The surface that this binder covers on its target, a DUF4286 family protein from Actinomycetes, is made mostly of short helices and loops, with a strand at one side. It offers methionine, proline and tryptophan side chains among polar and charged neighbours. The binder is a 90-residue minibinder that meets it with its second and third helices and the loop that follows.

Target sequence: MTTVRKNAILVVSIEVDPVDAEELHRWYDEEHGPERLAMPGFVSLRRFRAHDNPNRFLALYELEYPEAATSPEYMSQVQSQWARDVMAKWKQWDRNVWIELTSNDR

Starting binder sequence: MYEEIVEIMELALERLVGDELSDRTRERIERAIELFAALYLESSGGEAPSKEELAAALWNMILDYHPGSEVTLEETEEEIEEVVEEVAGR

Co-folded model of the target and the binder:
């Protein structure tokens, strides 16, 4: 049976100490963003900084379907030592996949 | 087969990082394990993941929900292998 796929987003929020922010951005730009966007179902990446906290950041991935973030292809990735070093510096973080309920901007 | 995949991954999870996980993080990883197991079997036509595939998946789930863990892929592979042998021996 072919399931109806629904648009989704993967949202990762991250807070770091100020001295670690530049490395986080380089890691996203040079390695992590490109690696995730190469996965099936990953459409785009937008990154944001919290308005009221300059050391808290958000990565928003558009997904073609919510399962993209749990698929065998996604879960077969081998993450680098750099990725592990970057993530070890996170002070606070959260990760959620959200499924689109409505779209009103067209 | 689904139940065996989930059991193997959950046992390995507990041995690798169980004392480090909050209840929330544990529940989220366990849910990810269930979703992965179901998706894998659907895409493979019922063929089970290899030990290497189970280890890579579990390791990525740990990194996704418990970032900064010191657990390595090699340690995860070793634990998956041990658990697979134990489950097969029951």
């Amino acid at each position: 049976m072919t399931t109806v796929r629904k648009n989704a987003i993967l949202v990762v929020s991250i807070e770091v100490d100020p001295v670690d922010a530049e490395e986080l951005h380089r890691w996203y730009d040079e390695e992590h963003g490109p690696e995730r966007l190469a996965m099936p179902g990953f459409v785009s990446l937008r990154r944001f900084r919290a308005h009221d906290n300059p050391n808290r950041f958000l990565a928003l991935y558009e997904l073609e379907y919510p399962e993209a973030a749990t698929s065998p292809e996604y879960m077969s990735q081998v993450q680098s030592q750099w990725a592990r070093d970057v993530m070890a510096k996170w002070k606070q973080w959260d990760r959620n996949v959200w499924i689109e309920l409505t779209s009103n901007d067209r | 087969m689904y139940e065996e995949i989930v059991e193997i991954m959950e046992l390995a999870l507990e041995r690798l990082v169980g004392d480090e996980l909050s209840d929330r993080t544990r529940e989220r990883i366990e849910r990810a394990i269930e979703l992965f197991a179901a998706l894998y079997l659907e895409s493979s036509g019922g063929e089970a993941p290899s030990k290497e595939e189970l280890a890579a998946a579990l390791w990525n789930m740990i990194l996704d929900y418990h970032p900064g863990s010191e657990v390595t892929l090699e340690e995860t592979e070793e634990e998956i292998e041990e658990v697979v042998e134990e489950v097969a021996g029951r």

All structures and outcomes here come from computation rather than measurement, so real binding may differ.

At the start, the binder's second helix lies against target Glu67, Thr70, Pro72 and Met75 and also reaches the strand at Asp94 to Asn96. The third helix follows the target from Tyr74 to Met87, and its Asp64 forms salt bridges with target Arg36 and Arg95. Each candidate is compared with the reference, the best design so far, which is initially the starting binder.

The first candidate changes Ala32 to Asn in the binder's second helix, where the alanine only grazes target Thr70. With this substitution in place, the binder is predicted to bind about as well as before. Asparagine rests more fully against Thr70, but the extra contact apparently adds little, and the reference is unchanged.

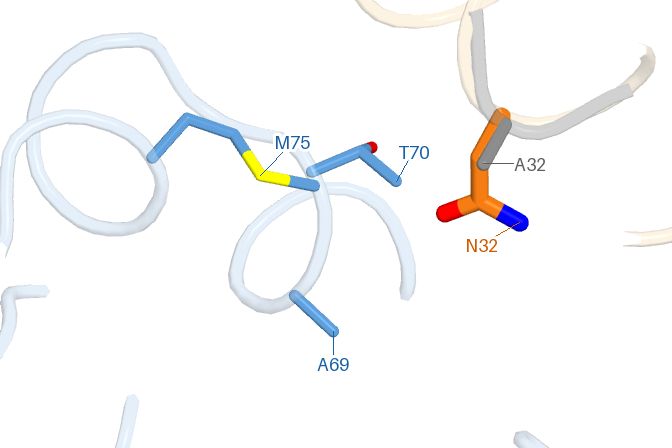
Ala32 to Asn near target Ala69, Thr70 and Met75, with the old side chain in gray, the new one in orange and the target's residues in blue. Throughout, dashed lines are the polar contacts of just the one model drawn; only those that persist from model to model count as bonds in the text.

At the same position, Ala32 to Met replaces that glancing contact with a long, flexible, nonpolar side chain. Predicted affinity worsens. Methionine lies against target Thr70, and binder Leu39 gains contact with target Ser71 and Pro72. These gains do not explain the decline, and they show that more contact need not mean a better design. Ala32 stays.

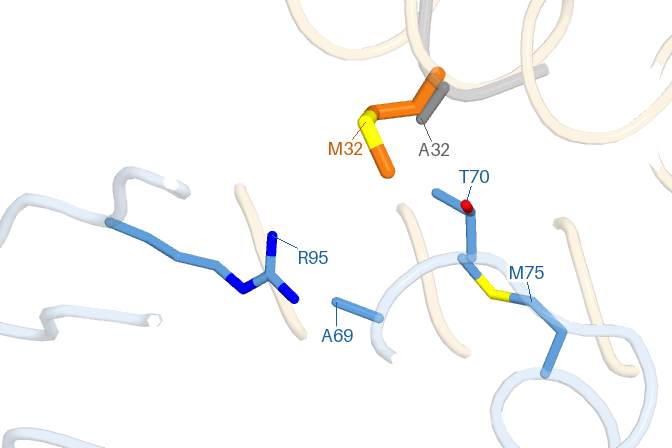
Ala32 to Met, with target Ala69, Thr70, Met75 and Arg95.

Next comes Asn60 to Asp in the third helix. The asparagine lies against target Met75 and hydrogen bonds to Gln79 and to the backbone of Met75 and Gln77. Once aspartate is introduced, the interaction is predicted to weaken greatly, and the binder can no longer be placed reliably on the target. The side chains have nearly the same shape, but aspartate cannot donate hydrogen bonds and would probably bring a negative charge up against backbone oxygens. Asn60 is kept.

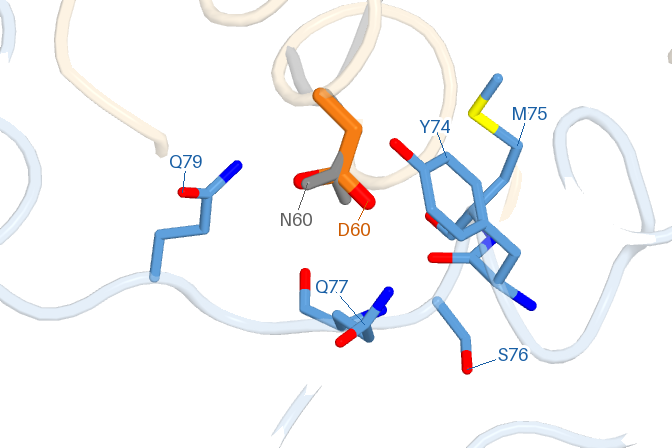
Asn60 to Asp, laid onto the reference's pose, with target Tyr74, Met75, Ser76, Gln77 and Gln79.

Further along that helix, Leu63 to Asp alters a residue that sits against target Gln79 and Met87. This candidate is expected to bind far worse, and no dependable arrangement of the complex emerges. A short, charged side chain would likely give up the nonpolar contact with Met87 and be costly to shield from water. The leucine remains.

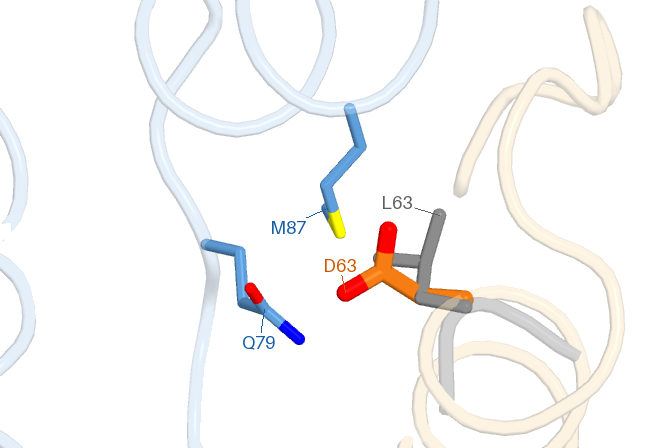
Leu63 to Asp, laid onto the reference's pose, with target Gln79 and Met87.

Back in the second helix, Phe36 to Gln replaces an aromatic ring that rests on target Met75. Computed affinity falls sharply. Glutamine still reaches Met75, and binder Tyr65 gains a backbone hydrogen bond to target Trp93. However, binder Leu39, Tyr40 and Leu63 lose touch with target Glu67, Pro72 and Met87, respectively. The ring may help seat both helices in a way that a slender polar side chain cannot. The substitution is dropped.

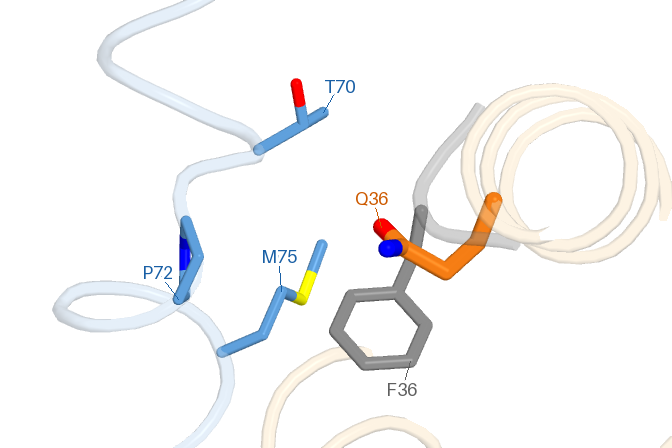
Phe36 to Gln, with target Thr70, Pro72 and Met75.

Ala56 to Thr enlarges a third-helix residue that just brushes target Met75 and Ser76. Once threonine is introduced, the modelled interaction strengthens. The new side chain settles against Ser76, so its modest extra bulk probably fills space that alanine leaves open. This candidate becomes the reference, and Thr56 is carried forward.

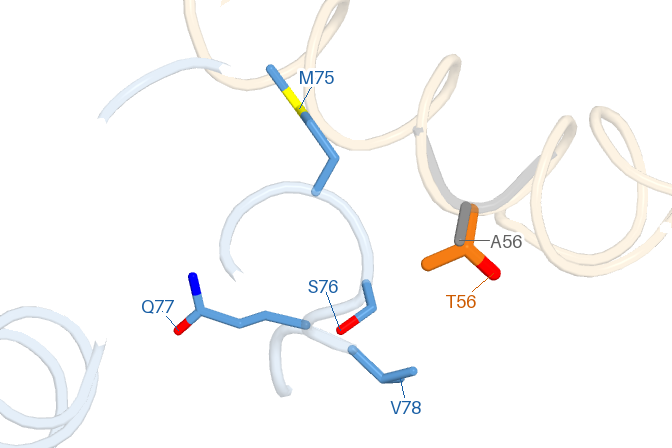
Ala56 to Thr, with target Met75, Ser76, Gln77 and Val78.

In the loop after the third helix, Pro67 to Val changes a residue nestled against target Met87, Trp90 and Trp93. With valine in place, the binder is predicted to bind far worse. Valine touches the same residues, but binder Leu63 loses target Met87, and binder Asp64 loses its salt bridge to target Arg36. Proline restricts the backbone, and may thereby hold the end of the helix in position. The reference keeps it.

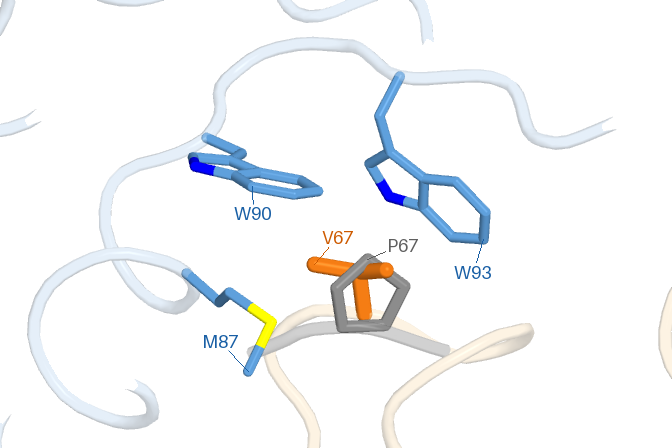
Pro67 to Val, with target Met87, Trp90 and Trp93.

Ala57 to His lies in the third helix, where the alanine touches target Met75 and shares a backbone-to-backbone hydrogen bond with it. Predicted affinity drops steeply, and the binder's position becomes uncertain. Such a hydrogen bond requires the chains to approach closely, which may leave little room for a ring. The candidate is set aside.

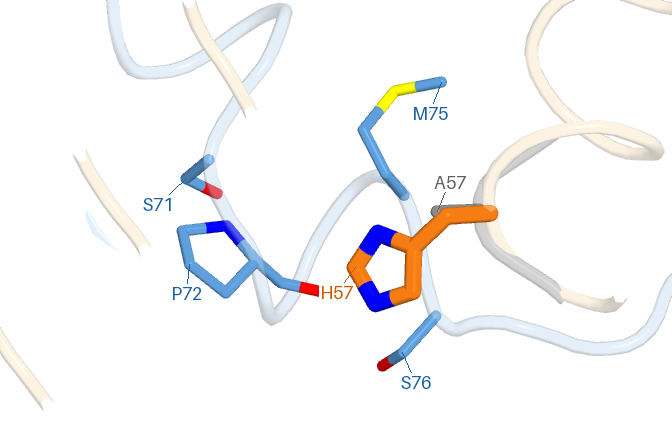
Ala57 to His, with target Ser71, Pro72, Met75 and Ser76.

Pro67 to Met returns to the loop position facing target Met87, Trp90 and Trp93. Once methionine is introduced, the interaction is expected to become much weaker, with no trustworthy model of the complex. Methionine often suits aromatic neighbours, but like valine it lacks the ring that probably shapes this loop. It is not adopted.

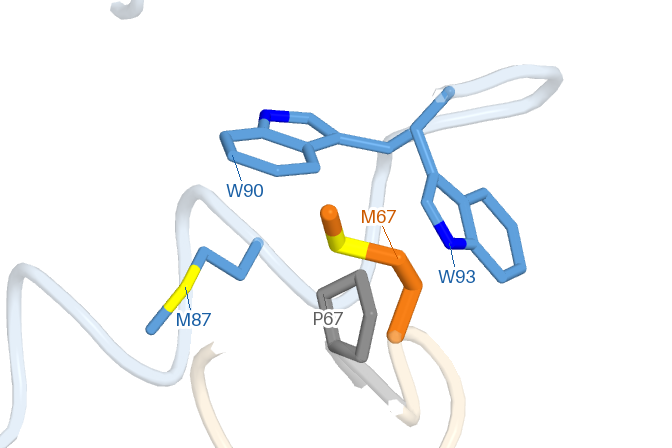
Pro67 to Met, laid onto the reference's pose, with target Met87, Trp90 and Trp93.

Arg24 to Tyr, in the second helix, replaces an arginine that forms a salt bridge with target Asp94. The candidate is predicted to bind about the same as the reference. Tyrosine lies against Asp94 and hydrogen bonds to it, which suggests that a neutral donor can stand in for the charge here. With no clear gain, Arg24 stays.

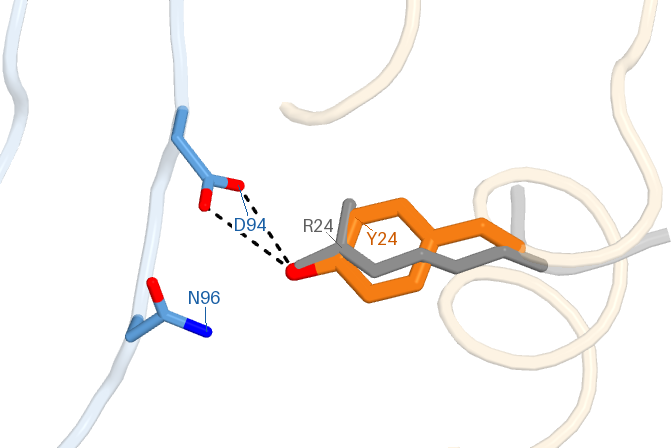
Arg24 to Tyr, with target Asp94 and Asn96.

One helical turn away is Arg28 to Gln. This arginine also forms a salt bridge with target Asp94, and it hydrogen bonds to Asn96 and the backbone of Arg95. Modelled affinity is essentially maintained. Of those contacts, glutamine keeps only the bond to the Arg95 backbone. Elsewhere, binder Tyr65 gains a backbone hydrogen bond to target Trp93, while binder Ala57 loses its own to target Met75. The salt bridge seems dispensable, perhaps because Arg24 still pairs with Asp94. The reference does not change.

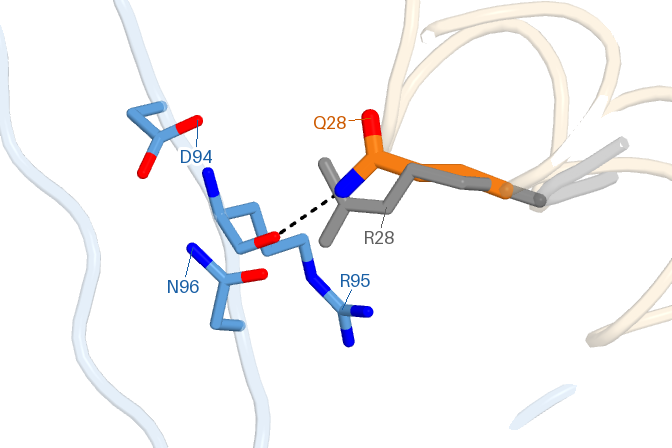
Arg28 to Gln, with target Asp94, Arg95 and Asn96.

Pro67 to Leu offers target Met87, Trp90 and Trp93 a larger, branched side chain in place of the proline ring. Once leucine is introduced, the predicted interaction weakens severely, and the binder's placement is again unreliable. Valine, methionine and leucine are all nonpolar, so that property alone appears insufficient, and proline's compact shape or rigidity is the likelier requirement. Pro67 is retained.

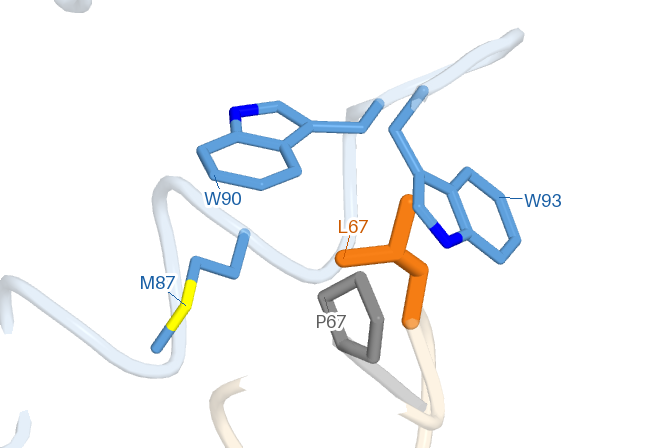
Pro67 to Leu, laid onto the reference's pose, with target Met87, Trp90 and Trp93.

Ala57 to Tyr puts a large aromatic residue where alanine touches target Met75 and bonds to its backbone. With tyrosine in place, the binder is expected to bind worse. The ring contacts target Met75 and Ser76, and binder Leu63 gains target Arg84, but the backbone hydrogen bond disappears. Crowding would fit both this result and that of histidine, though it does not explain why the larger tyrosine costs less. Alanine stays.

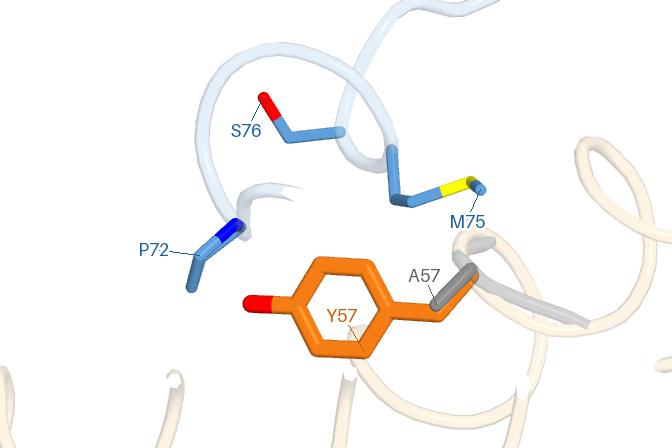
Ala57 to Tyr, with target Pro72, Met75 and Ser76.

Phe36 to Trp enlarges the second-helix ring, which in the current reference touches target Pro72 and Met75. Predicted affinity improves. Tryptophan keeps Met75 and trades Pro72 for Thr70, while binder Ala57 loses both its contact and its backbone hydrogen bond with Met75. The broader ring probably covers this patch well enough to outweigh those losses, which fits the poor showing of glutamine here. This candidate, carrying Trp36 and Thr56, becomes the reference.

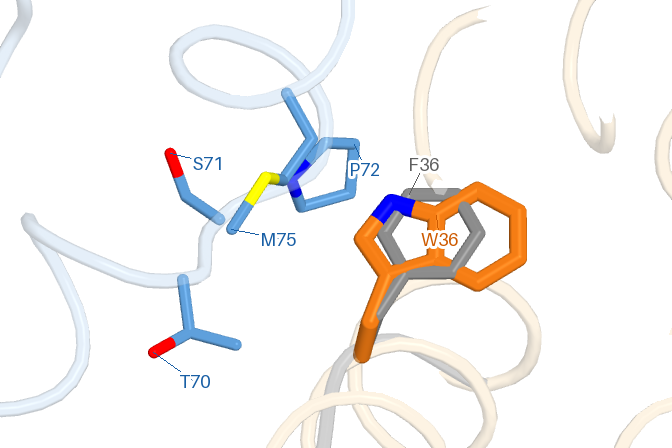
Phe36 to Trp, with target Thr70, Ser71, Pro72 and Met75.

Tyr40 to Arg changes the residue a turn further on, whose ring leans on target Pro72. Once arginine is introduced, the computed interaction stays much as it was. Arginine also lies against Pro72, presumably through the hydrocarbon part of its side chain, so an aromatic ring seems optional. Tyr40 is kept.

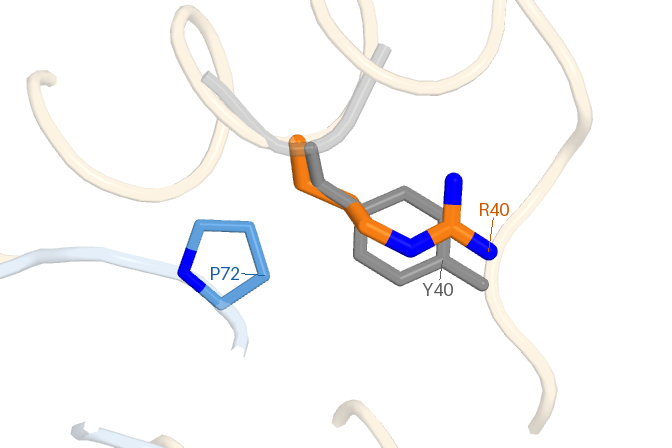
Tyr40 to Arg, with target Pro72.

Glu53 to Gln removes a negative charge from a third-helix residue that has no lasting contact with the target. With glutamine in place, predicted binding is about the same. The new residue makes no persistent contact either, which likely explains why the charge matters so little. The reference stands.

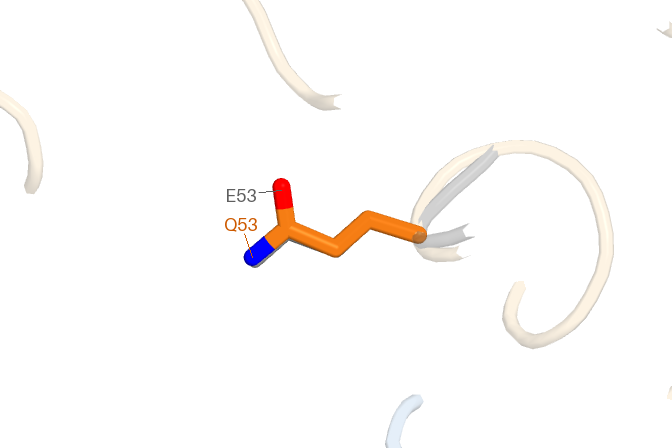
Glu53 to Gln, with no target residue near enough to be drawn.

The best design overall combines Ala56 to Thr with Phe36 to Trp. It is predicted to bind better than the starting binder, and its interface is modelled with confidence.

Final binder sequence: MYEEIVEIMELALERLVGDELSDRTRERIERAIELWAALYLESSGGEAPSKEELATALWNMILDYHPGSEVTLEETEEEIEEVVEEVAGR

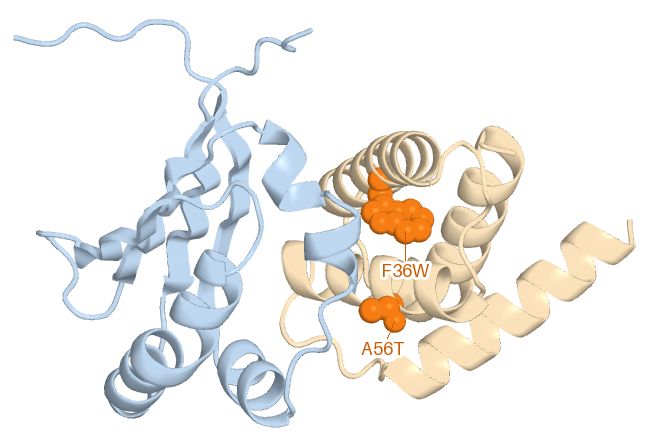
The whole final complex, with the target in pale blue, the binder in pale orange and the side chains that differ from the start as orange spheres.

For this target, the predictions favor a binder that fits closely around Met75 and against the patch formed by Met87, Trp90 and Trp93. On the binder, that means a large aromatic residue at position 36, preferably tryptophan, and a hydrogen-bond donor such as asparagine at 60. It also means a nonpolar residue such as leucine at 63 and proline at 67. Threonine is preferred to alanine at 56, while position 57 does best kept small. Binder Trp59, Asp64 and Tyr65 also sit in the modelled interface, but they are never varied, so their importance is untested.

The predictions leave more freedom at binder positions 24, 28, 40 and 53, each of which tolerates a change of charge when altered alone. They argue against aspartate at 60 or 63, glutamine at 36, rings at 57, methionine at 32, and exchanging the proline at 67 for another nonpolar residue.